# Fitting a helical minibinder to GreA

The surface this binder covers is a patch of strands bordered by loops and a short stretch of helix, with methionines and aromatic rings among polar and charged side chains. It belongs to GreA, a bacterial transcription elongation factor. The binder has 77 residues and meets it mainly through its third helix. None of these binders was made or tested, so all structures and binding effects are predictions.

Target sequence: MRDVERPKASQAIAEARDKGDLSENAEYDAAKEAQGLLELKISKLEATLANARVIDESQLDDSKVHVLSTVNIRNVANNMEMTYTLVAESEADIKTGKISVSSPIGKGLLGTSVGDIAEVIVPNGVLKFKILSINR

Starting binder: SRLVELMRRALEMMRNGSDDSEVLEVLRELIREAKKSGESEEIIQLFPFFYMLYETGDERYREEIMEVLEEMIEELQ

All mutations are in the binder, and each mutant is built on the running best and compared with it.

## Helix 3 and the target's strands

Q: What does leucine 46 to arginine do?

A: It is predicted to stabilize the complex and becomes the running best. Leu46, in helix 3, rests against target Lys95. Arginine keeps that contact and adds a hydrogen bond to the lysine's backbone, which probably explains the gain. Binder Phe49 meanwhile trades target Ile94 and Ile99 for Thr96.

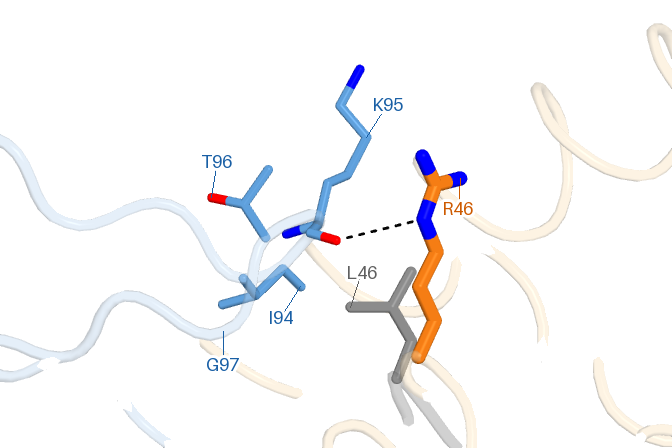
Leucine 46 (gray) to arginine (orange), with target Ile94, Lys95, Thr96 and Gly97 in blue. Here and below, any dashes link polar atoms that lie close in one sampled model; the text counts only contacts that most of the models share.

Q: What about phenylalanine 49 to valine, methionine 52 to asparagine and aspartate 58 to tyrosine?

A: Computed binding goes up sharply, and all three carry forward. Val49 keeps only target Tyr84 among phenylalanine's partners. Asn52 still touches target Met82 and Phe129 and now hydrogen-bonds to Tyr84. In the loop after helix 3, Tyr58 lies against target Pro104, Val122 and Pro123, where aspartate had no lasting contact. Aromatic rings suit prolines, though the credit here cannot be divided.

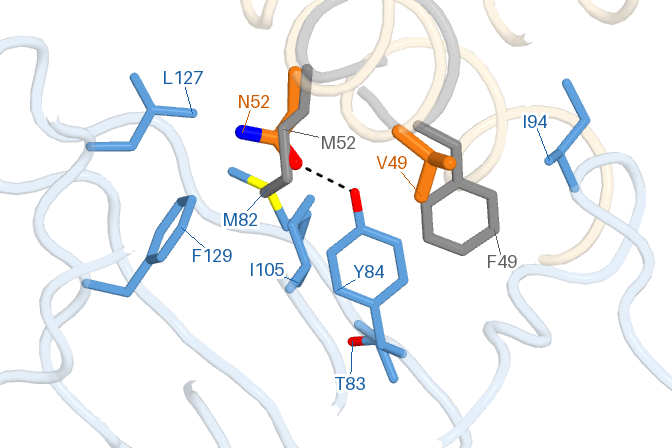
Methionine 52 to asparagine and phenylalanine 49 to valine, near target Met82, Tyr84 and Phe129.

Q: How do phenylalanine 50 to tryptophan, asparagine 52 to leucine, isoleucine 65 to leucine and valine 68 to aspartate fare?

A: Together they are predicted to be very harmful and are dropped. Leu52 touches target Tyr84 but cannot make asparagine's hydrogen bond. Binder positions 50, 65 and 68 all lose touch with target Ile94, a nonpolar residue ill suited to aspartate. Either loss could matter.

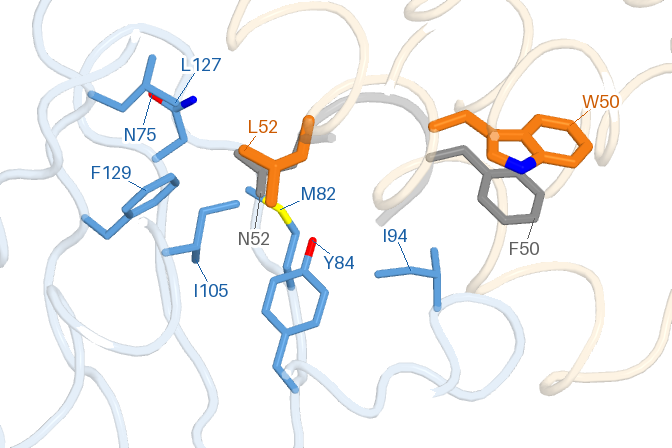
Asparagine 52 to leucine and phenylalanine 50 to tryptophan, near target Tyr84, Ile94 and Phe129.

Q: What happens with glutamate 22 to aspartate?

A: Computed binding stays about level, and the running best stands. Neither side chain at this helix 2 position holds a target contact.

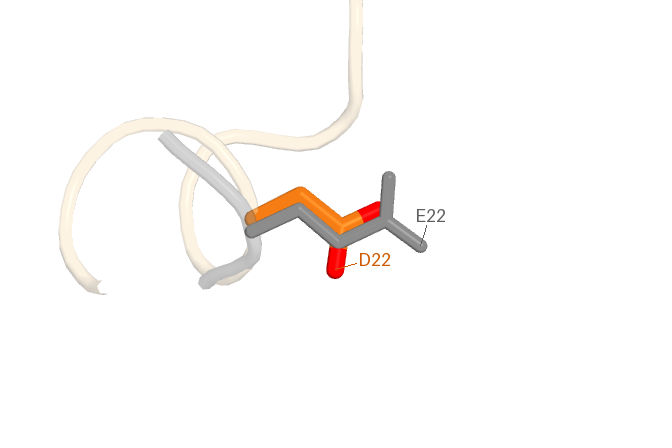
Glutamate 22 to aspartate, with no target residue close enough to draw.

Q: And valine 49 to isoleucine, asparagine 52 to arginine and arginine 62 to lysine?

A: This mutant is predicted to destabilize the complex greatly and is set aside. It cannot be placed reliably on GreA, so its contacts are unknown. Arg62, in helix 4, only grazed target Asn124, while Val49 and Asn52 both met target Tyr84. Larger side chains might crowd that site.

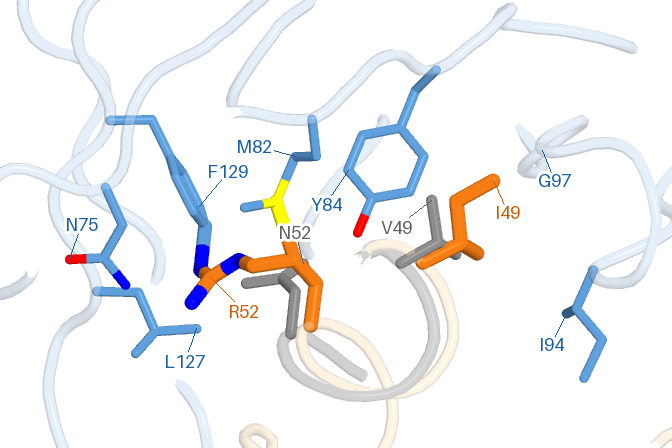
Asparagine 52 to arginine and valine 49 to isoleucine, near target Met82, Tyr84 and Phe129.

## Helices 3 and 4 and the turn between them

Q: What follows from arginine 46 to valine, glutamate 55 to arginine, glutamate 64 to proline and valine 68 to leucine?

A: Computed binding goes down steeply, and the mutant, whose placement is uncertain, is discarded. Glu55 had hydrogen-bonded to target Asn75 and, through its backbone, Asn124, while Glu64 and Val68 touched target Ile94. Reversing the charge at 55, removing Arg46's hydrogen-bonding group and putting proline in helix 4 are all plausible costs.

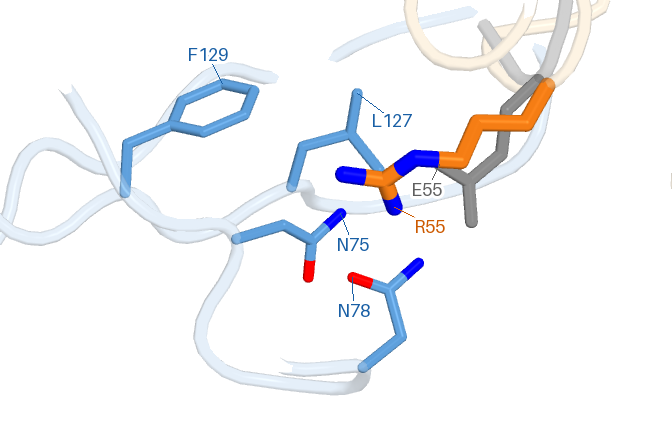
Glutamate 55 to arginine, overlaid on the earlier design's pose, near target Asn75, Asn78, Leu127 and Phe129.

Q: What about glutamate 55 to isoleucine, arginine 60 to isoleucine and tyrosine 61 to aspartate?

A: The set is predicted to be very harmful and is not kept. Again no dependable bound arrangement emerges. Arg60 only brushed target Glu89, and Tyr61 target Ile94 and Ser103. The loss of Glu55's polar side chain is a suspect, but it is not tested alone.

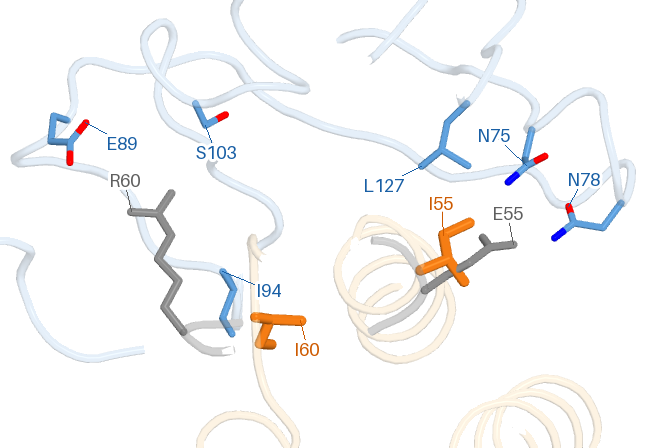
Glutamate 55 to isoleucine and arginine 60 to isoleucine, near target Asn75, Glu89 and Leu127.

Q: What do glutamate 22 to aspartate, asparagine 52 to alanine, tyrosine 58 to aspartate and glutamate 64 to lysine do?

A: They are predicted to destabilize the complex severely, so the running best stays. Ala52 keeps target Met82 but loses Phe129 and the Tyr84 hydrogen bond. Asp58 merely skims target Pro123. Since Lys64 still touches target Ile94 and Asp22 was neutral alone, positions 52 and 58 are the likelier causes.

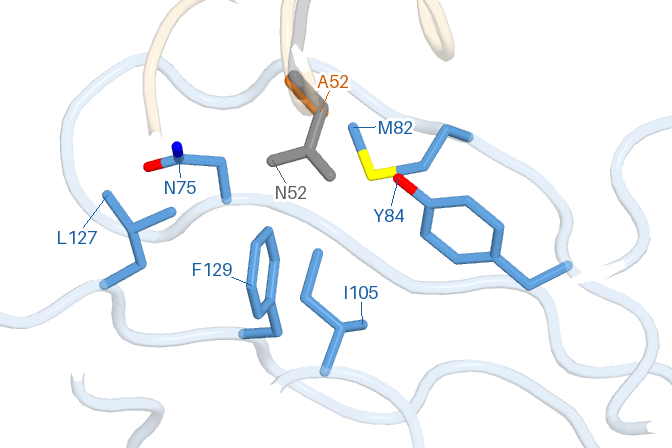
Asparagine 52 to alanine, near target Met82, Tyr84 and Phe129.

## The start of helix 3 and the surrounding helices

Q: How does glutamine 45 to asparagine fare?

A: It is predicted to be harmless but is not adopted. Neither amide makes a lasting target contact in this setting.

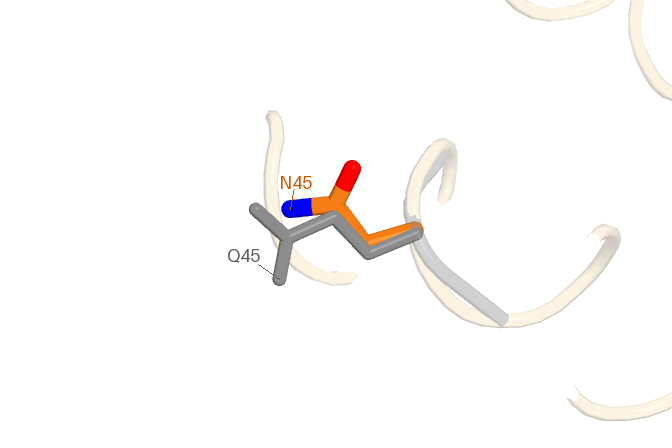
Glutamine 45 to asparagine, with no target residue in drawing range.

Q: And methionine 7 to leucine?

A: Computed binding hardly moves, and Met7 stays. This helix 1 position is off the interface. Binder Phe50 gains contact with target Ile94, and binder Leu53 with target Tyr84, to no evident benefit.

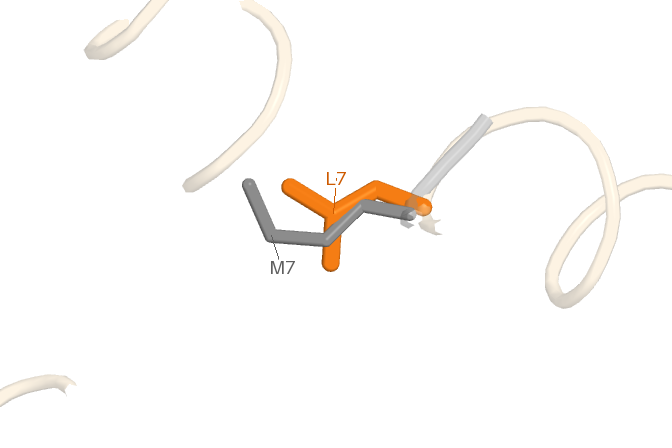
Methionine 7 to leucine, with no target residue near enough to show.

Q: What comes of glutamate 39 to methionine, glutamine 45 to asparagine, proline 48 to arginine and leucine 76 to tyrosine?

A: The combination is predicted to be helpful and becomes the running best. Asn45 now touches target Thr83 and hydrogen-bonds to its backbone, while Arg48 keeps proline's contact with target Met80 but loses Met82. Positions 39, in a loop, and 76, in helix 4, stay off the target. Asn45 did little alone, so replacing the proline may help it reach the strand.

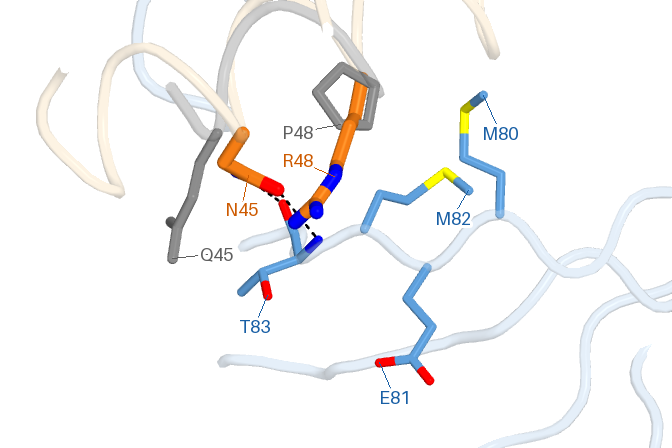
Proline 48 to arginine and glutamine 45 to asparagine, beside target Met80 through Thr83.

## Around target Met80 and the Pro123 loop

Q: What about arginine 28 to threonine, phenylalanine 50 to tyrosine and tyrosine 58 to arginine?

A: Computed binding goes down sharply, and none is kept. The binder shifts, and Arg58 holds none of tyrosine's contacts with target Pro104, Val122 and Pro123. Tyr50 still meets target Ile94, and Thr28 gives up only faint contacts. Losing the ring at 58 seems the likeliest cause.

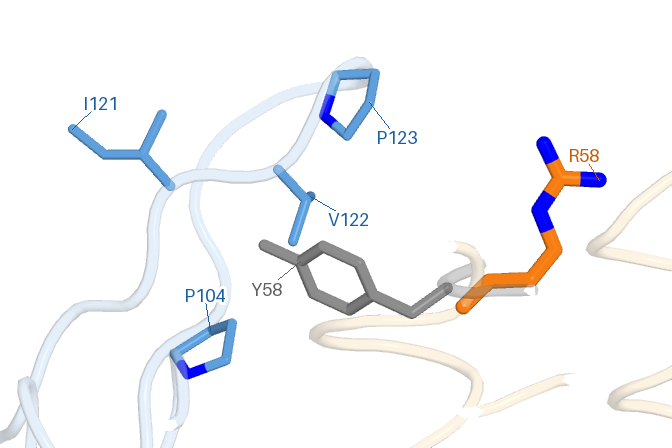
Tyrosine 58 to arginine, near target Pro104, Val122 and Pro123.

Q: How do arginine 28 to asparagine, isoleucine 31 to valine, tyrosine 54 to tryptophan and arginine 60 to glutamate fare?

A: They are predicted to be harmless overall but do not carry forward. Asn28 still grazes target Met80, while the shorter Val31 no longer reaches it. Trp54 loses a faint touch on target Asn124, and position 60 remains free. These contacts appear peripheral.

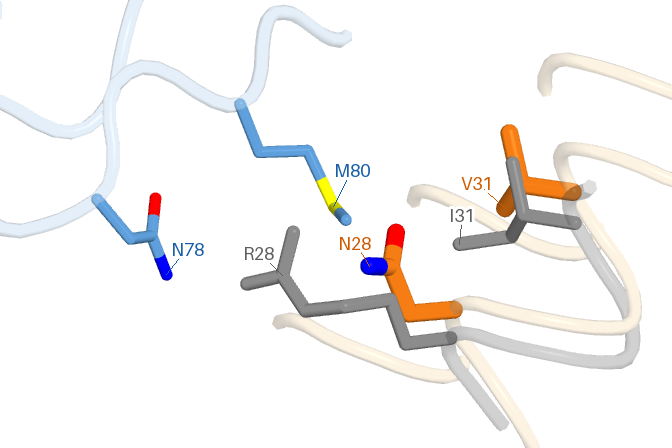
Arginine 28 to asparagine and isoleucine 31 to valine, near target Asn78 and Met80.

Q: What does arginine 32 to asparagine do?

A: Predicted stability is about the same, and Arg32 stays. Neither residue engages the target from this spot in helix 2.

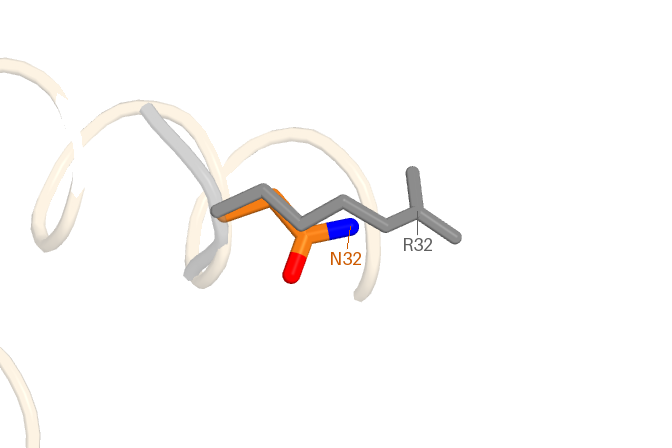
Arginine 32 to asparagine, with no target residue close enough to appear.

Q: And tyrosine 51 to arginine?

A: It is predicted to destabilize the complex greatly and is rejected. Both side chains touch target Met80, but with arginine, binder Glu55 and Thr56 lose their backbone hydrogen bonds to target Asn124. The ring may help seat the end of helix 3 against that loop.

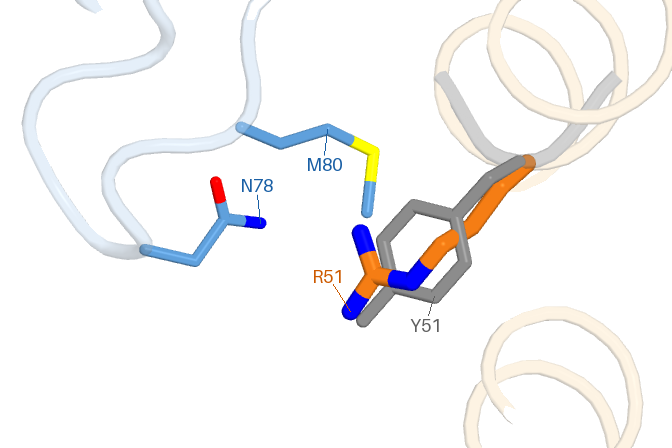
Tyrosine 51 to arginine, near target Asn78 and Met80.

Q: What happens with glycine 57 to glutamate?

A: Computed binding goes down, so glycine stays. Gly57 lightly touched target Pro123 and Asn124. Glu57 reaches target Pro104, but binder Tyr58 loses that contact, and the backbone bonds to target Asn124 again disappear. Glycine probably allows a loop shape that glutamate disturbs.

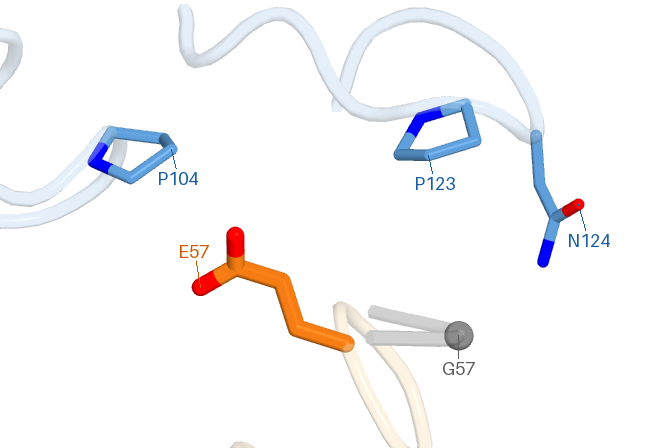
Glycine 57 to glutamate, near target Pro104, Pro123 and Asn124.

## The whole interface

The best design carries Met39, Asn45, Arg46, Arg48, Val49, Asn52, Tyr58 and Tyr76. Its computed binding is far above the starting binder's, and its interface is predicted with confidence.

Final binder: SRLVELMRRALEMMRNGSDDSEVLEVLRELIREAKKSGMSEEIINRFRVFYNLYETGYERYREEIMEVLEEMIEEYQ

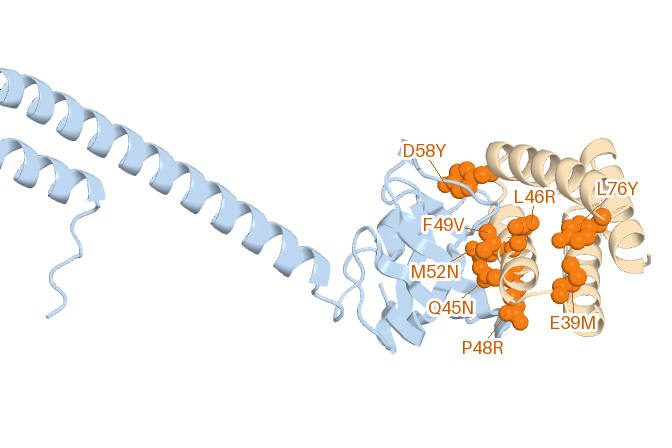
The final complex, with the target pale blue, the binder pale orange and the changed side chains as orange spheres.

The predictions favor an interface carried by helix 3 and the following loop. They favor hydrogen-bonding side chains along the helix: Arg46 to the backbone of target Lys95, Asn45 to that of target Thr83, a compact Asn52 to target Tyr84, and Glu55 to target Asn75. They also favor aromatic rings at binder position 51, against target Met80, and 58, against target Pro104 and Pro123, with glycine at 57. Single mutations support the choices at 46, 51 and 57, while the rest are inferred from combinations.

In the favored design, nonpolar Val49 covers target Tyr84, binder Phe50 and Leu53 cover target Ile94, and binder Glu71 forms a salt bridge with target Lys95. The predictions argue against charged replacements at 51, 57 and 58, against giving up the hydrogen-bonding groups of Asn52 and Glu55, and against changes that pull the binder's backbone away from target Asn124.